# Shaping an antibody against a DUF448 domain-containing protein

Our target is a DUF448 domain-containing protein from an Actinomycetes bacterium: MSQLDSQFPVRSCIGCRKKANPSALIRVVLIDGKLIPDIKGGAPGRGAWLHKKCAEGAISRGAFRFALKLNNKVHDGAIDVSELLEFLKS

We start from this antibody Fv: VH: EVQLVESGGGLVKPGGSLRLSCAASGFTFSTIAMHWVRQTPEKRLEWVATISLTSGLTYFPDSVKGRFTISRDNAKNSLYLQMNSLRAEDTAVYYCARTPNGLGPSGEYGMDVWGQGTTVTVSS VL: DIVMTQTPLSLSVTPGQPASISCKSSQRFLGFYGVSYLNWYLQKPGQSPQLLIYYASKRASGVPDRFSGSGSGTDFTLKISRVEAEDVGVYYCMQRETDLLTFGGGTKVEIK

Here is the predicted structure of the unmutated complex.
């Protein structure tokens, strides 16, 4: 059957930019300057969706700044990726 | 001071092999994507290889895929390019370059530091 | 692969006058979230390339504000509002829209 569920909105992966069913993606949120994987769902705040395998590339190219609509004045400097990187290792 | 220094260039015959090294200093090497870029005698720049910050992802253009291998040793702050089955078209100055993490302090997504280059000549 | 075509191949500029360099892509940049992954580099005589512009329009650290980048889709431009002697060299664009990076052919800028 189709990999895309018409009952749920598809999302674009911020890494590879391809559309996919939310069930094939992970959601990552920014909380207090830290990128947190929202595994259980429902975490408050703006989220970004991506394939787990695309996460390192998205970090490298700064895709989270744009997907989360961050600007230089509010979020200048480093965004903490340590928890996301640890999650990617599991 | 952030610095990249290439070495290992030289003269080699077609079909031969050569290994280039790039020594990094002045920054946290293990968090930075690394690249090899070559400049031909005609002054064209050609990207040759990329290795991700975790070494799990490598990328090559078709012109060198299968012949070149990129690797890194984060404990030694070193980047390597293994070049096999060399051809005359591989003659160039080889630079290593880094791209900072786009979520890092600078936020710059480009090759912001380059080495001085090492010359590879492939000639009969 | 995405081919990046630069024009002109060279230009001679009177000091203090503006310069403009075009970089055209064989494939349209997606513009995902309004971002174009295009870099500009300058290679001064006897030096390694140095980063000037990233994300098509953002100046790298230490780059004077007389340099500006613009464009989207297939057409990108680097402008130098008032060329100085230290701006002499070869300018290259590079696309990072894909994992297979490609440079433009270069534009040589000289002082007349």
């Amino acid at each position: 059957m189709s990999q895309l569920d018409s009952q749920f909105p598809v999302r674009s992966c911020i890494g590879c930019r391809k559309k996919a069913n939310p069930s094939a993606l992970i959601r990552v949120v920014l909380i207090d300057g830290k990128l947190i994987p929202d595994i259980k769902g429902g975490a408050p705040g703006r989220g970004a969706w991506l394939h787990k395998k695309c996460a390192e590339g998205a970090i490298s190219r700064g895709a989270f700044r744009f997907a989360l609509k961050l600007n230089n004045k509010v979020h200048d400097g480093a965004i903490d990726v340590s928890e996301l990187l640890e999650f990617l290792k599991s | 001071e952030v610095q990249l220094v290439e070495s290992g260039g030289g003269l080699v015959k077609p079909g031969g092999s050569l290994r280039l090294s790039c020594a990094a200093s002045g920054f946290t090497f293990s968090t930075i994507a690394m690249h090899w870029v070559r400049q031909t005698p005609e002054k064209r720049l050609e990207w040759v290889a990329t290795i991700s910050l975790t070494s799990g992802l490598t990328y090559f253009p078709d012109s060198v895929k299968g012949r070149f291998t990129i690797s890194r040793d984060n404990a030694k702050n070193s980047l390597y390019l293994q070049m096999n089955s060399l051809r005359a078209e591989d003659t160039a100055v080889y630079y290593c370059a880094r791209t900072p993490n786009g979520l890092g302090p600078s936020g710059e997504y480009g090759m912001d530091v380059w080495g001085q280059g090492t010359t590879v000549t492939v000639s009969s | 692969d995405i081919v990046m075509t630069q024009t002109p191949l060279s230009l001679s500029v009177t000091p203090g006058q503006p310069a403009s360099i075009s970089c055209k892509s064989s494939q349209r940049f997606l513009g995902f979230y309004g971002v174009s992954y295009l870099n500009w580099y300058l290679q001064k005589p006897g030096q390694s390339p140095q980063l000037l512009i990233y994300y098509a329009s953002k100046r790298a650290s230490g780059v004077p504000d007389r340099f500006s980048g613009s464009g989207s889709g297939t057409d990108f431009t680097l402008k130098i509002s008032r060329v100085e002697a230290e701006d002499v060299g070869v300018y290259y664009c590079m696309q990072r829209e894909t994992d297979l990076l490609t440079f433009g052919g270069g534009t040589k800028v000289e002082i007349k």

The site is largely helical, running from acidic Glu56 through Ile59 and Arg61 to Phe66, with Arg17 on a strand and Ile79 in a loop. Antibody residues carry a VH or VL label, and unlabelled residues are the target's. Numbering is sequential along each chain.

Every structure and binding outcome here is computed, and none has been measured. Each variant is built on the best design so far, the incumbent, and compared with it.

## 1. VH L53K, VL F32E, VL E97Y

At the outset, VH Leu53 touches Glu56, VL Phe32 lies against Ile14 and Arg17, and VL Glu97 forms a salt bridge with Arg17. The predicted effect of these mutations on binding is strongly unfavorable.

No reliable pose emerges, so we can only suspect the loss of the salt bridge or nonpolar packing.

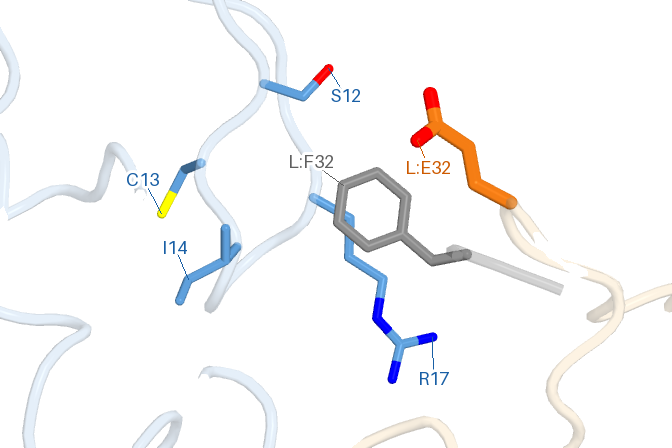
VL F32E, overlaid on the earlier pose near Ile14 and Arg17, with the old side chain gray, the new orange and target residues blue. Here and below, any dashes link polar atoms that lie close in one sampled model; some don't hold up in repeat predictions, and the text doesn't count them.

## 2. VH G104I, VH Y109V, VL Y33R

The VH Gly104 backbone hydrogen-bonds to Arg65, VH Tyr109 meets Ser60 and Arg61, and VL Tyr33 covers Phe66 and Ala67. For this trio, the model expects binding to fall sharply.

The antibody cannot be placed confidently. Charge beside Phe66, or bulk replacing a flexible glycine, may be responsible.

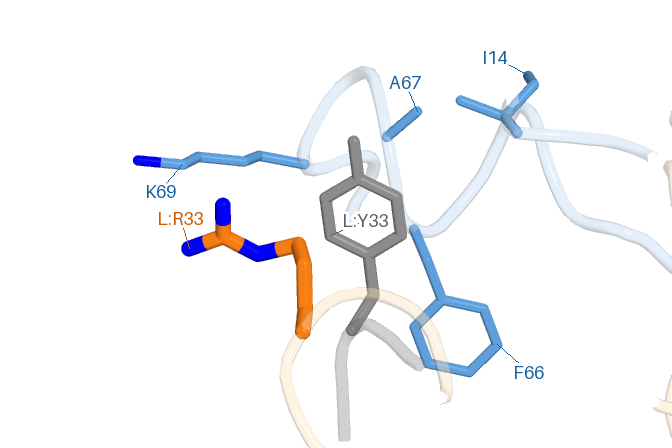
VL Y33R near Phe66 and Ala67.

## 3. VH L103Y, VH Y109E, VL Y37Q

Let's talk about VH Leu103, nestled among Ile59, Gly62, Phe64, Arg65, Ile79 and Val81. It changes alongside two tyrosines that touch Arg61. The combination is predicted to hurt binding badly.

The pose is uncertain, but tyrosine may be too large for leucine's pocket.

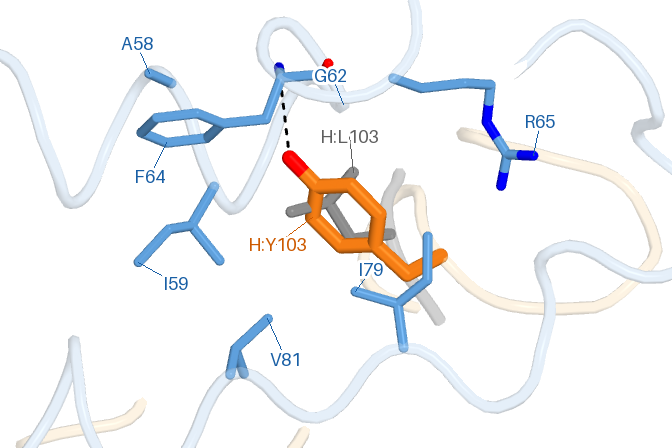
VH L103Y among Ile59, Phe64 and Ile79.

## 4. VH S52F, VH Y109D, VL V35I

VH Ser52 hydrogen-bonds to Glu56, VH Tyr109 rests against Ser60 and Arg61, and VL Val35 touches Phe66. With these mutations, modelled binding appears enhanced, and we carry all three forward.

VH Phe52 spreads over Glu56, Gly57 and Ser60, VL Ile35 stays on Phe66, and VH Asp109 has no steady partner. Nearby, VH Ser55 gains a hydrogen bond to Glu56. Broader coverage of the helix plausibly helps, though no mutation is tested alone.

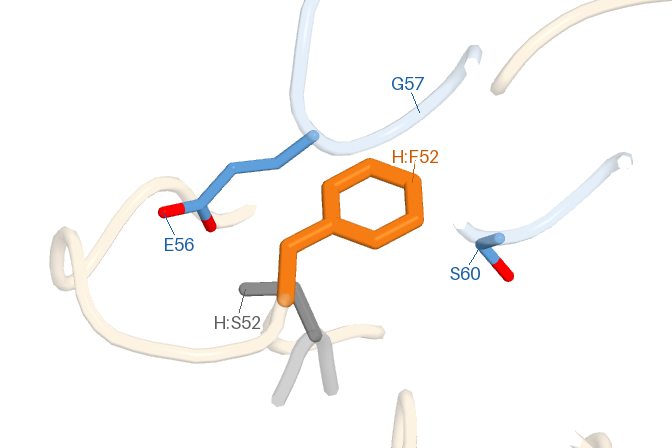
VH S52F beside Glu56, Gly57 and Ser60.

## 5. VH S55T, VH D109E, VL F32L

Here we examine VH Ser55, bonded to Glu56, the unengaged VH Asp109, and VL Phe32, against Ile14 and Arg17. Predicted binding is enhanced, and this variant becomes the incumbent.

VH Thr55 keeps the hydrogen bonds and adds packing against Glu56, VH Glu109 reaches Arg61, and VL Leu32 retains only Arg17. VH Ile32 also settles onto Glu56, Ile59 and Ser60. The extra methyl group and longer acid may improve the fit.

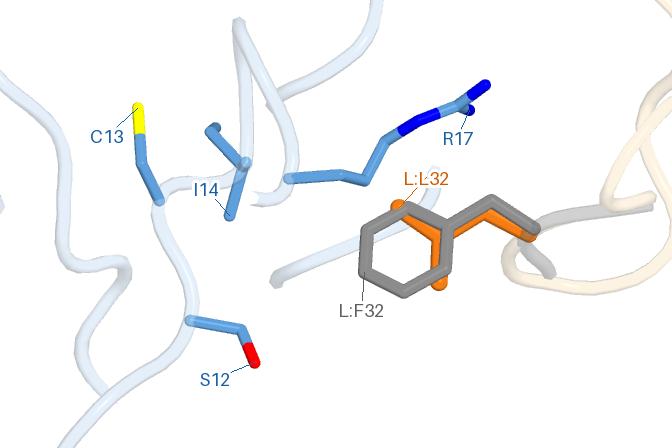
VL F32L near Ile14 and Arg17.

## 6. VH L103D, VL L32F, VL R96S

VH Leu103 fills its pocket, VL Leu32 touches Arg17, and VL Arg96 hydrogen-bonds to Ser60 and, through its backbone, Arg61. The computed effect on binding is unfavorable.

VH Asp103 finds hydrogen bonds to the target backbone but loses Ile79 and Val81. VL Ser96 gives up Ser60, while VL Phe32 keeps Arg17. The new bonds probably cannot repay the cost of burying a charge.

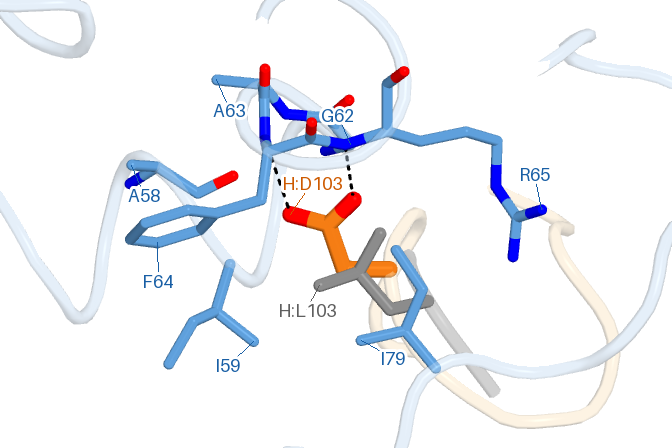
VH L103D among Ile59, Phe64, Arg65 and Ile79.

## 7. VH G104S, VL Y37R, VL Y55D

VH Gly104 grazes Arg65 and Ala78. VL Tyr37 leans on Arg61, while VL Tyr55 bonds to that arginine's backbone and touches Phe66. The model expects binding to drop steeply.

There is no dependable pose to inspect. Removing both rings and putting positive charge beside Arg61 are plausible causes.

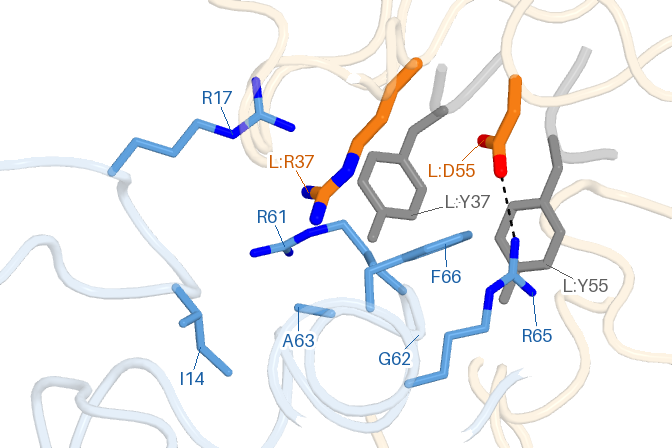
VL Y37R and VL Y55D around Arg61 and Phe66.

## 8. VH F52Y, VH T54V, VH T99S

Let's turn to VH Phe52, on Glu56 and Gly57, and VH Thr99, brushing Ser60. VH Thr54 bonds to Glu56 and touches Leu85 and Lys89. Mutating them leaves predicted binding about the same, so the incumbent stays.

VH Tyr52 adds contact with Ser60, and VH Ser99 remains peripheral. VH Val54 loses the side-chain hydrogen bond but keeps the backbone bond and packing. Gains and losses may cancel.

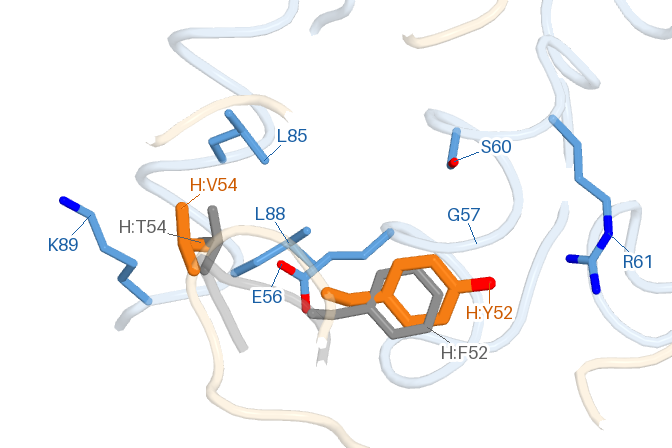
VH T54V and VH F52Y near Glu56, Ser60 and Leu85.

## 9. VH F52K, VH L57I, VH P105D

VH Phe52 covers Glu56 and Gly57, VH Leu57 meets Lys53, and VH Pro105 sits on Ala78. With these mutations, modelled binding appears greatly diminished.

VH Lys52 touches Glu56 without forming a salt bridge, VH Ile57 disengages, and VH Asp105 only skims Ala78. VH Ile32 loses its contacts too. Lost packing across several loops is the likely cost.

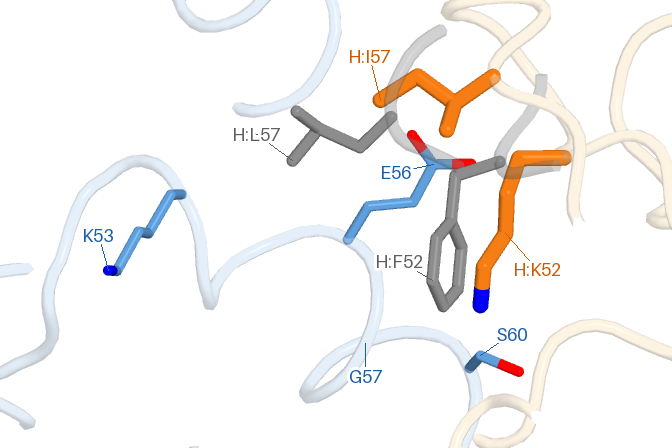
VH F52K and VH L57I near Lys53 and Glu56.

## 10. VH F52R, VL Y33H, VL I35V

Here we replace the ring over Glu56 and Gly57, together with two VL residues that contact Phe66. Predicted binding is severely diminished.

No convincing pose is found. Since VL Val35 was accommodated in the starting design, suspicion falls more on the other two mutations.

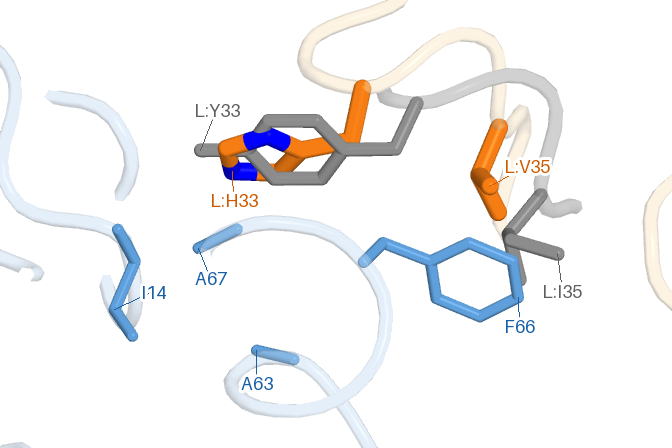
VL Y33H and VL I35V near Phe66 and Ala67.

## 11. VH I32Y, VL Y33A, VL Y37D

VH Ile32 touches Glu56, Ile59 and Ser60, VL Tyr33 covers Phe66 and Ala67, and VL Tyr37 flanks Arg61. The predicted effect on binding is unfavorable.

VH Tyr32 makes no lasting contact, and VL Ala33 and VL Asp37 scarcely reach their partners. A short acid near Arg61 seems a poor substitute for a ring that packs against it.

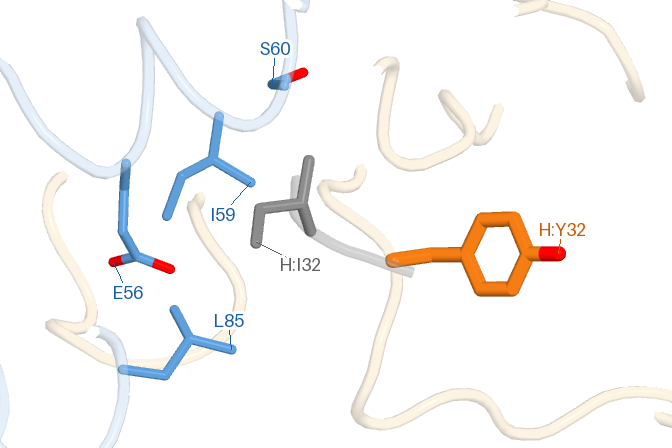
VH I32Y near Glu56, Ile59 and Ser60.

## 12. VH F52P, VH L103F, VL E97H

VH Phe52 lies over Glu56 and Gly57, VH Leu103 occupies the pocket, and VL Glu97 pairs with Arg17. For this set, the model expects binding to fall a long way.

Without a trustworthy pose we cannot assign blame, but as in variant 3, an aromatic ring may overfill the pocket.

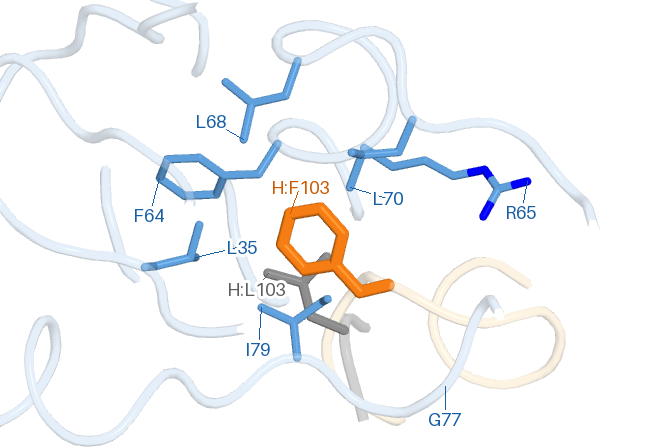
VH L103F near Phe64, Arg65 and Ile79.

## 13. VH F52Y, VH T54V, VL R96D

Let's revisit the two VH positions beside Glu56, now with VL Arg96, which bonds to Ser60 and Arg61. Predicted binding hardly changes, and we keep the incumbent.

VH Tyr52 preserves the ring's contacts, and VH Val54 swaps a side-chain hydrogen bond for packing against Glu56. VL Asp96 gains a salt bridge with Arg61 but loses Ser60, perhaps an even trade.

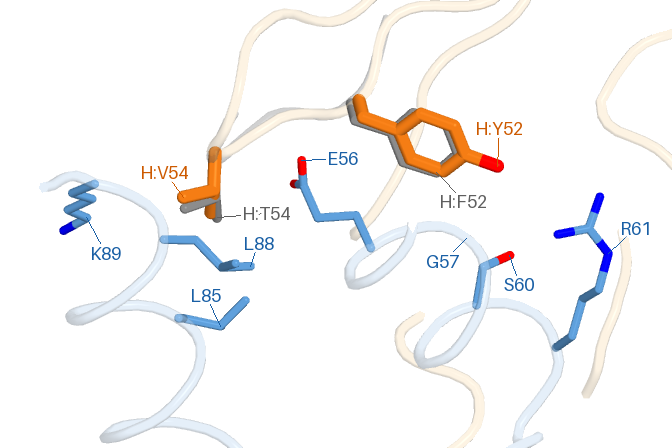
VH T54V and VH F52Y near Glu56, Gly57 and Lys89.

## 14. VH F52Y, VH G104S, VL L100P

VH Phe52 contacts Glu56 and Gly57, VH Gly104 brushes Arg65 and Ala78, and VL Leu100 has no steady target contact. With these mutations, modelled binding appears essentially unaffected, so none is kept.

Contacts at these positions change little, although VL Asp99 loses its salt bridge with Arg61. Tolerance of VH G104S here suggests that the VL mutations drove the decline in variant 7.

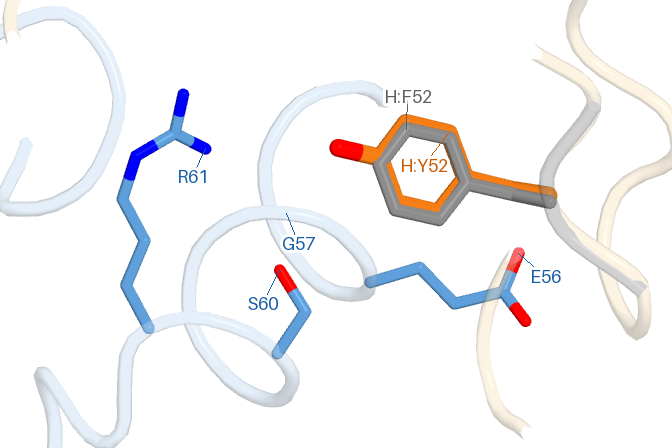
VH F52Y beside Glu56 and Gly57.

## 15. VH T55K, VH L57K, VL R96N

Here we examine VH Thr55, bonded to Glu56, VH Leu57, against Lys53, and VL Arg96, bonded to Ser60 and Arg61. Computed binding is diminished.

Neither new lysine engages the target steadily, and VL Asn96 merely rests against Arg61. Glu56 seems to prefer a well-placed hydroxyl to a flexible positive charge, and Lys53 may repel the newcomers.

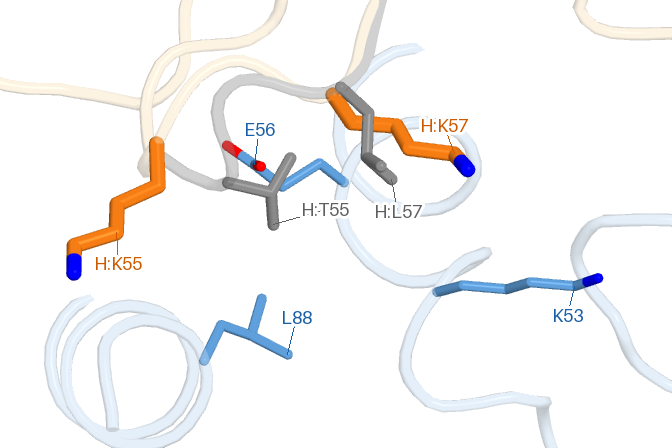
VH T55K and VH L57K near Lys53 and Glu56.

## What this target wants

The best design is variant 5: VH: EVQLVESGGGLVKPGGSLRLSCAASGFTFSTIAMHWVRQTPEKRLEWVATIFLTTGLTYFPDSVKGRFTISRDNAKNSLYLQMNSLRAEDTAVYYCARTPNGLGPSGEEGMDVWGQGTTVTVSS VL: DIVMTQTPLSLSVTPGQPASISCKSSQRFLGLYGISYLNWYLQKPGQSPQLLIYYASKRASGVPDRFSGSGSGTDFTLKISRVEAEDVGVYYCMQRETDLLTFGGGTKVEIK

It carries VH S52F, VH S55T, VH Y109E, VL F32L and VL V35I. Its interface is confidently modelled, and its predicted binding is far better than the starting design's.

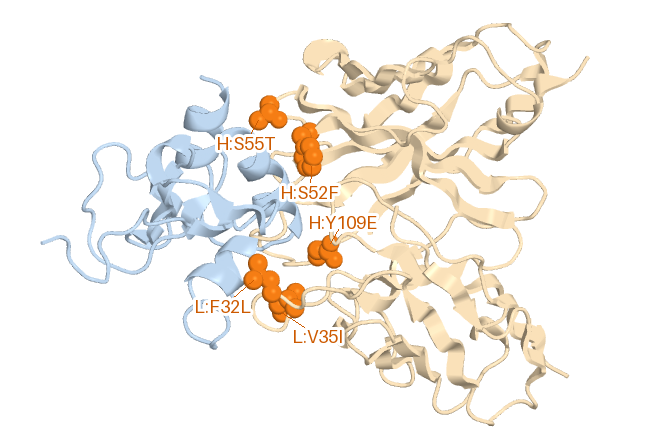
The final complex, with the target pale blue, the antibody pale orange and side chains that differ from the start as orange spheres.

Because mutations came in groups, our lessons about single positions are inferences. The predictions favor leucine at VH 103, in the pocket lined by Ile59, Phe64 and Ile79. Around Glu56 they favor isoleucine at VH 32, phenylalanine or tyrosine at VH 52, and a small hydroxyl-bearing residue such as threonine at VH 55. VH 54 accepts threonine or valine.

Around Arg61 and Phe66, they favor tyrosines at VL 33, 37 and 55, supported by VL Ile35 and VH Glu109, with either arginine or aspartate at VL 96. At Arg17, they favor a nonpolar residue at VL 32 and the salt bridge from VL Glu97.

They argue against aromatic or acidic residues in the leucine pocket, against lysine or arginine in the VH loop facing Glu56, and against stripping away the VL tyrosines. On this surface, the predictions favor close packing and well-placed hydrogen bonds over simply adding an opposite charge.